# Mutating a nanobody against an iron-dependent repressor

The target was an iron-dependent repressor from Thermoplasmatales, possibly a single domain of it, and the binder was a 121-residue nanobody. All structures and binding effects described here came from computation rather than measurement.

Target sequence: MEITKKERDCIVKIKELSGSFPPRLSDLAVGLNIKPPTAIELLERLERKGLIKKEHGMIILTDNGNNEYSKIMLAHRTYETLLSMSGVSAEDACLQAEKIDYLMEPESMRHVLKSLGSPEKCPHGKPIPKE

Starting nanobody: EVKLVESGGGLVQPGGSLRLSCAASGRTFSRLSLGWYRQTPGKQRDLVAGITSDGTLKYGDSVKGRFTISRDNTKNTVYLQMNSLKPEDTAVYYCAAIETDPNGTIKEIYWGQGTQVTVSS

Here is the predicted structure of the unmutated complex.
């Protein structure tokens, strides 16, 4: 799925805010530090892409949206691991990974992960999705 | 499928109390996260109180200390005890059941039809 950086950030924030109960549009706008009209536009784009659905003002990732999140996290955590093994701090690795993780093809990232020895966790201790 | 039926709404004076009940039909009640939401005209639904399948509680700031959510898995019922009611609590109250997969991903939200609570002299 081709998505923009803003759309990537939105998907990740929705997942982050969706602990036990789904976030509202206002929660998302605050979490992304953007104005409500901007959040509405992002959500409309994500909805057109089939990545979210709206239910009574609450924002829910679809199955496709959760799949995109998993692809982003695979790329993010694989690249963080590569950078960390190359001597980059965990914090800087995370910042660099955010810039490109949504651009990386998942199958290529699985090959990179294998070449790194198939680590189970990223430098921050988070599990690296296998699929 | 989960079907939810709310009861216990009504008219009450400020300072009064009400107890809302929500009976769920379906087999997976103990695995569901349950919540009470409220909605006034023209606004989105706000989470009032929630209780997860493992018993973790969440309350909206405006009701903390006054409202208590509880669940009875043997009766497939979730309750909202509302004390010290204020005119601002006037709303339609909805029971919600949230189904998640093992990864914590929200798969479905089931809603009741709502029960009116009116706090007025």
């Amino acid at each position: 799925m081709e998505i923009t950086k803003k759309e990537r950030d939105c998907i990740v924030k929705i997942k982050e805010l969706s602990g036990s109960f789904p976030p509202r549009l206002s929660d998302l706008a605050v979490g992304l530090n953007i104005k409500p009209p901007t959040a509405i536009e992002l959500l409309e784009r994500l909805e057109r892409k089939g990545l979210i659905k709206k239910e009574h003002g609450m924002i829910i990732l679809t199955d496709n949206g959760n799949n995109e999140y998993s692809k982003i996290m695979l790329a993010h955590r694989t690249y963080e691991t590569l950078l960390s093994m190359s001597g980059v701090s965990a914090e800087d690795a995370c910042l660099q990974a955010e810039k490109i993780d949504y651009l990386m093809e998942p199958e290529s990232m699985r090959h990179v992960l294998k070449s790194l020895g198939s680590p189970e966790k990223c430098p921050h201790g988070k599990p690296i999705p296998k699929e | 499928e989960v079907k939810l039926v709310e009861s216990g709404g009504g008219l009450v004076q400020p300072g009064g109390s009400l107890r809302l009940s929500c009976a769920a039909s379906g087999r997976t009640f103990s695995r569901l996260s349950l919540g009470w939401y409220r909605q006034t005209p023209g606004k989105q639904r706000d989470l009032v109180a929630g209780i997860t399948s493992d018993g973790t509680l969440k309350y909206g700031d405006s009701v903390k200390g006054r409202f208590t959510i509880s669940r009875d898995n043997t009766k497939n019922t979730v309750y909202l005890q509302m004390n010290s009611l204020k005119p601002e609590d006037t709303a339609v109250y909805y029971c919600a059941a949230i189904e998640t997969d093992p990864n914590g991903t929200i798969k479905e939200i089931y809603w009741g039809q709502g029960t009116q609570v009116t706090v007025s002299s």

Residues are numbered sequentially along each chain, without an antibody numbering scheme. Target residues are always identified as such, and all others belong to the nanobody.

The starting design used its framework as well as its variable loops, the CDRs. S33 in CDR1, framework L47 and I98 in CDR3 gathered around target F21. Further along CDR3, I106 and I109 rested on target P22 and I60, T105 hydrogen-bonded to target K15, and K107 formed a salt bridge with target D63. In the framework, Y37, Q44, R45 and W111 lined the target's stretch from E55 to M58, while D46 paired with target R24.

## 1. S33N, G104D and I109R

In the variant with S33N, G104D and I109R, the predicted interaction with the target was greatly weakened. R109 gained a salt bridge with target E55, but lost the isoleucine's contact with target P22 and brought a positive charge close to target K53. N33 added a contact with target S20, and D104 in CDR3 only grazed the surface. Placing a charge on a nonpolar patch was a plausible cost, though its effect was not isolated.

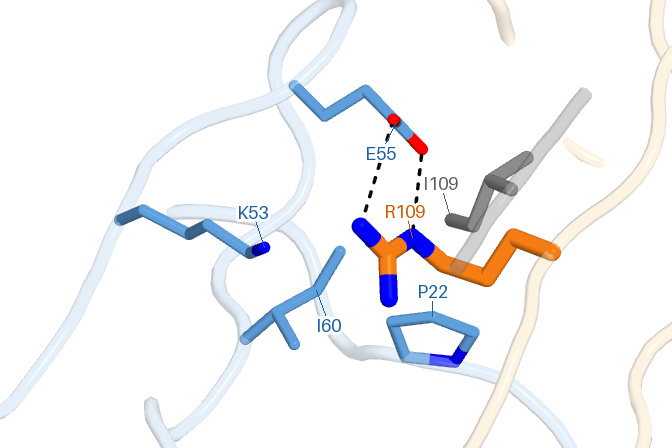
I109R, with the old side chain in gray, the new one in orange, and target P22, K53, E55 and I60 in blue. Throughout, dashed lines are the polar contacts of just the one model drawn; the text follows the consensus of the predictions, so the two can differ.

## 2. K107Q

Predicted binding after K107Q was about the same, so the starting design was kept. The neutral glutamine gave up the salt bridge and only brushed target K53 and D63. That ion pair apparently contributed little, as often happens when water competes for the charges.

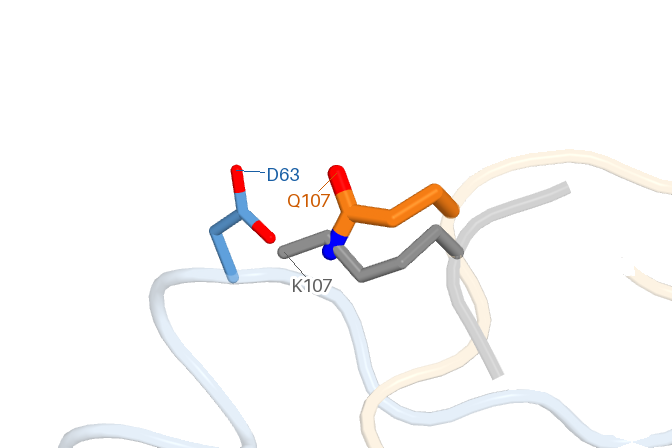
K107Q beside target D63.

## 3. K107R

The thing to know about K107R is that it left the modelled interaction essentially unchanged. Arginine preserved the salt bridge with target D63, but offered no advantage and was not kept. Together with the glutamine result, this suggested a tolerant position.

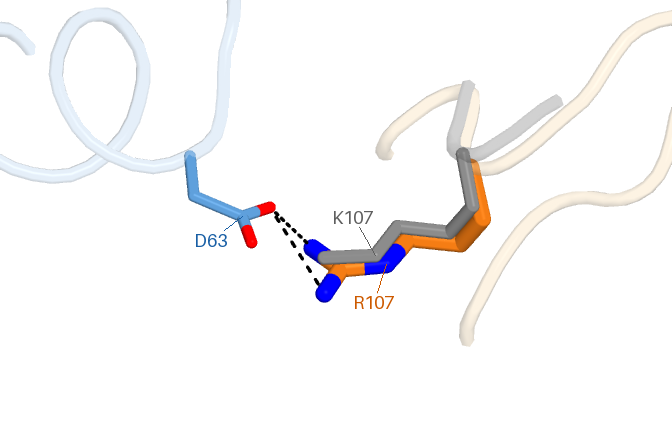
K107R beside target D63.

## 4. G50L, T52Y and I109M

With G50L, T52Y and I109M, the target was expected to be held far more weakly. In CDR2, G50 and T52 had lain just within reach of target F21, so larger side chains may have crowded its ring. The variant yielded no reliable bound structure against which to check this.

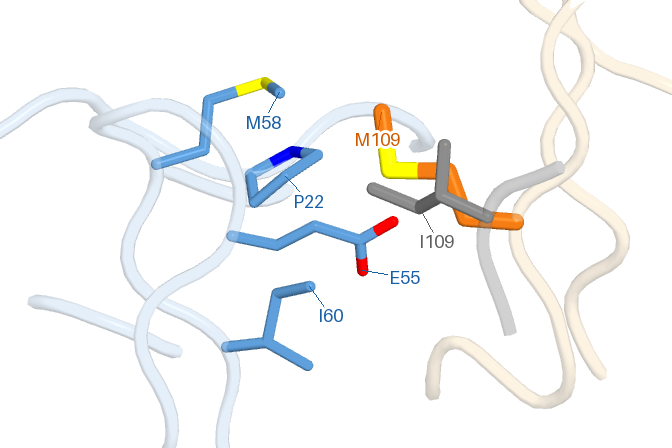
I109M with target P22, E55, M58 and I60.

## 5. G50N and I109V

In the G50N and I109V variant, the computed interaction was much weaker. N50 pressed against target F21, while L47 lost its contact with that ring. The shorter V109 met target M58 instead of target P22 and I60, and W111 lost its hydrogen bond to target E55. Either mutation could have unsettled the interface.

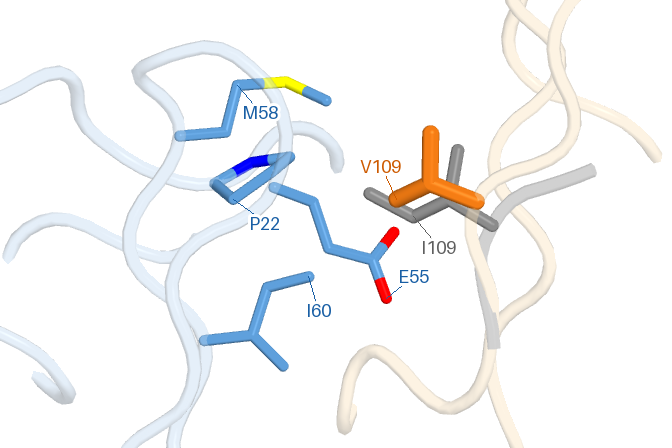
I109V with target P22, E55, M58 and I60.

## 6. K58H and I109N

Binding after K58H and I109N was predicted to be far weaker. K58 in CDR2 had only skimmed target F21, whereas I109 had covered target P22 and I60. A polar asparagine probably suited that nonpolar surface poorly, but the complex was too uncertain to show new contacts.

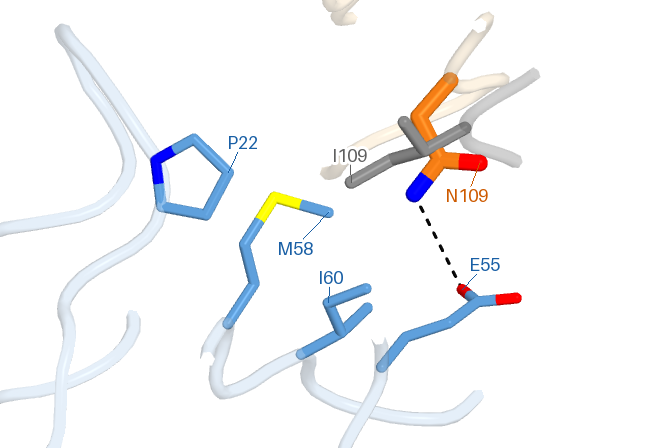
I109N with target P22, E55, M58 and I60.

## 7. T52A and N103R

Together, T52A and N103R strengthened the predicted interaction, and this variant replaced the start as the best design so far. A52 remained in marginal contact with target S20 and F21. In CDR3, N103 had lacked a steady partner, and R103 only just reached target K15 and S70. These faint contacts did not explain the gain.

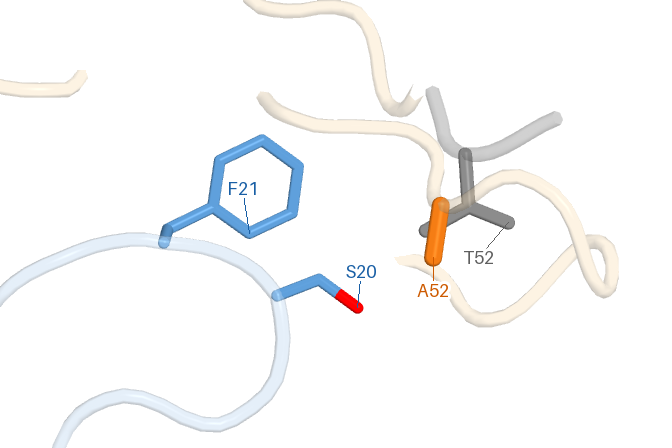
T52A near target S20 and F21.

## 8. G50A

With G50A added, the nanobody was expected to hold the target far more weakly. The new methyl group met target F21, but L47 came away from that ring. Q44 also lost its packing against target H56, and R45 its backbone hydrogen bond to the same residue. Glycine seemed to leave room for target F21 to settle against the framework, which also fitted the leucine and asparagine results.

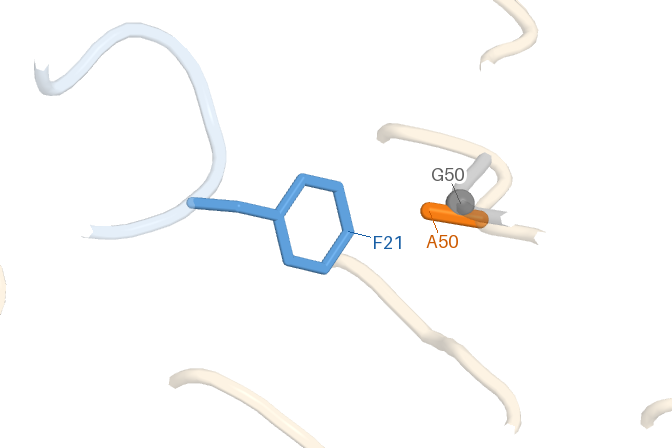
G50A beside target F21.

## 9. G50F, R103Y and G104D

In the variant carrying G50F, R103Y and G104D, the modelled interaction was greatly weakened, and no dependable binding arrangement emerged. All three original residues had touched the target only lightly. Since even alanine was poorly tolerated at position 50, phenylalanine was a likely cause, although the CDR3 mutations may have contributed.

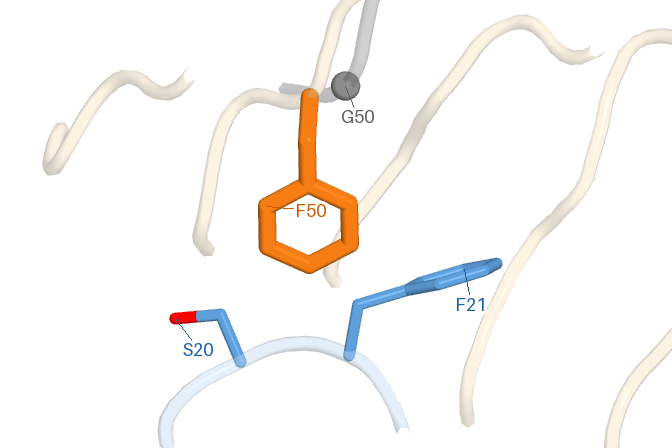
G50F near target S20 and F21.

## 10. G35Y, I51V and T105V

Computed binding after G35Y, I51V and T105V was much weaker. In the best design so far, T105 hydrogen-bonded to target N66, and valine has a similar shape without the hydroxyl. G35 in CDR1 and I51 in CDR2 had bordered target F21, where a tyrosine might not fit. Without a trustworthy structure, both explanations remained tentative.

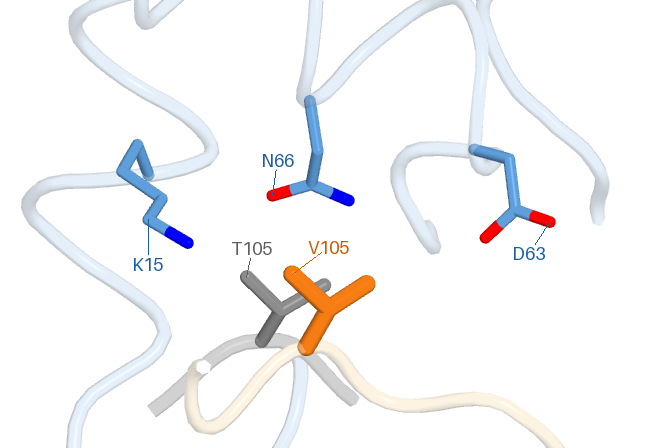
T105V with target K15, D63 and N66.

## 11. D101R

The thing to know about D101R is that it strengthened the predicted interaction, giving a new best design so far. The CDR3 aspartate had made no lasting contact. Arginine hydrogen-bonded to the backbone of target L61 and T62, formed a salt bridge with target D63, and lay against target N66. Its length, positive charge and several hydrogen-bond donors probably suited this acidic, polar site.

Nearby, T105 gained packing against target K15, and I106 against target S18 and F21. K107 lost its salt bridge with target D63, which had already appeared dispensable.

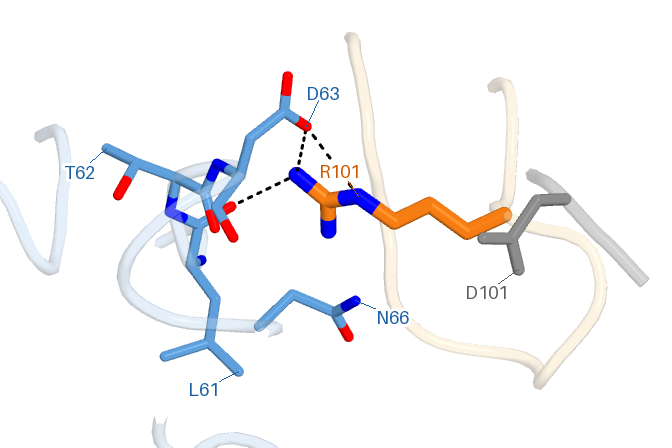
D101R with target L61, T62, D63 and N66.

## 12. S33M, K107V and E108W

With S33M, K107V and E108W, the predicted hold on the target was far weaker. Tryptophan could not keep the salt bridge that E108 in CDR3 had made with target K53, although it removed a like charge near target E55. Methionine added bulk where S33 had met target F21. The variant could not be placed reliably, leaving the cause unresolved.

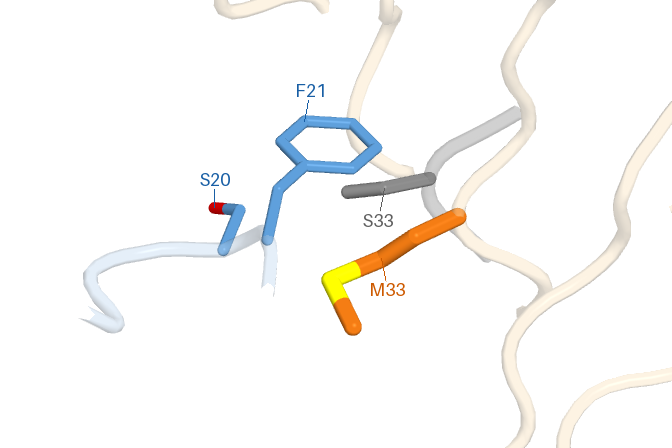
S33M near target S20 and F21.

## 13. S33D and R101F

In the S33D and R101F variant, the computed interaction was weakened. F101 lost the arginine's polar network and merely grazed target D63. T105 lost its packing against target K15 and its hydrogen bond to target N66, and I106 left target S18. New contacts from D33 to target S20 and from I109 to target E55 apparently did not compensate. This supported the value of R101, though S33D may have shared the cost.

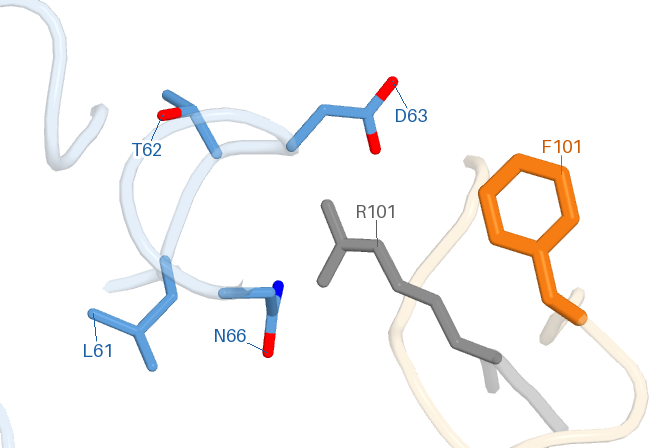
R101F with target L61, T62, D63 and N66.

## 14. A52F and I109K

Binding after A52F and I109K was predicted to be much weaker, with no well-defined complex. Lysine put a charge where isoleucine had covered target P22 and I60, and phenylalanine added a large ring near target S20 and F21. Either could have been responsible.

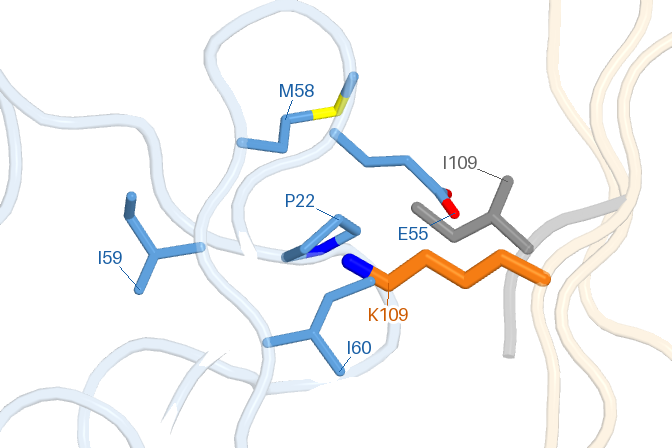
I109K, with the variant laid onto the earlier design's pose, beside target P22, E55, M58, I59 and I60.

## 15. S53V, T56S and T105G

The combination of S53V, T56S and T105G strengthened the modelled interaction and was kept. Neither CDR2 position had a steady target contact before or after. G105 gave up the threonine's contacts with target K15 and N66 and formed a backbone-to-backbone hydrogen bond with target S18. The backbone of G104 bonded to target K15, and K107 regained its salt bridge with target D63. Glycine may have let the loop settle closer, as a branched valine could not, but T105G was never tested alone.

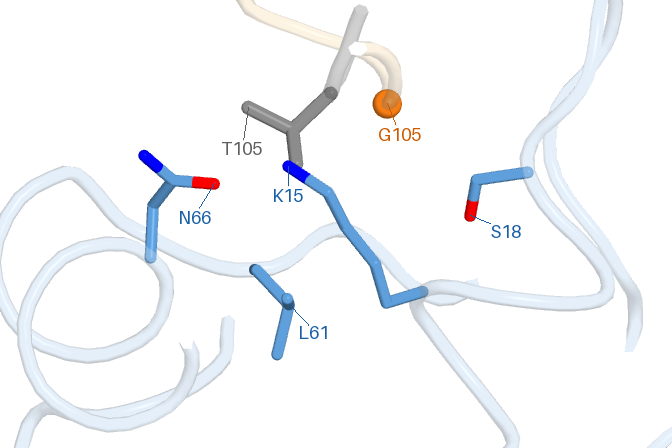
T105G with target K15, S18, L61 and N66.

## The final design and what the target wants

The best design overall carried T52A, S53V, T56S, D101R, N103R and T105G. It was predicted to bind far better than the start, with a confidently modelled interface.

Final nanobody: EVKLVESGGGLVQPGGSLRLSCAASGRTFSRLSLGWYRQTPGKQRDLVAGIAVDGSLKYGDSVKGRFTISRDNTKNTVYLQMNSLKPEDTAVYYCAAIETRPRGGIKEIYWGQGTQVTVSS

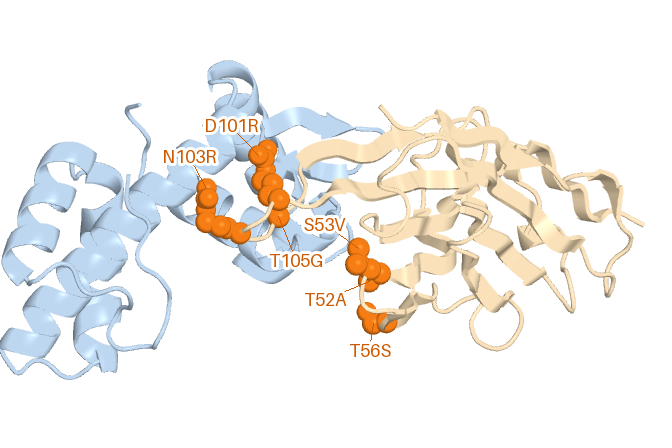
The final complex, with the target in pale blue, the nanobody in pale orange, and side chains that differ from the start as orange spheres.

The predictions favored a binder that enclosed target F21 with S33, L47, I98 and I106 while leaving it room. Glycine at position 50 was the clearest requirement. Variants adding bulk at positions 33, 35 or 52 also fared badly, though always alongside other mutations. Over target P22 and I60, the predictions favored nonpolar I106 and I109. Every variant replacing I109 did much worse, but none changed it alone.

On the polar side, they favored arginine at position 101, reaching target D63 and the neighboring backbone. Glycines at 104 and 105 appeared to suit backbone bonding to target K15 and S18, while position 107 accepted lysine, arginine or glutamine. The favored design also kept D46 paired with target R24, and Y37, Q44, R45 and W111 along target E55 to M58. The main things to avoid, on these predictions, were crowding target F21 and, less certainly, placing polar or charged side chains over target P22 and I60.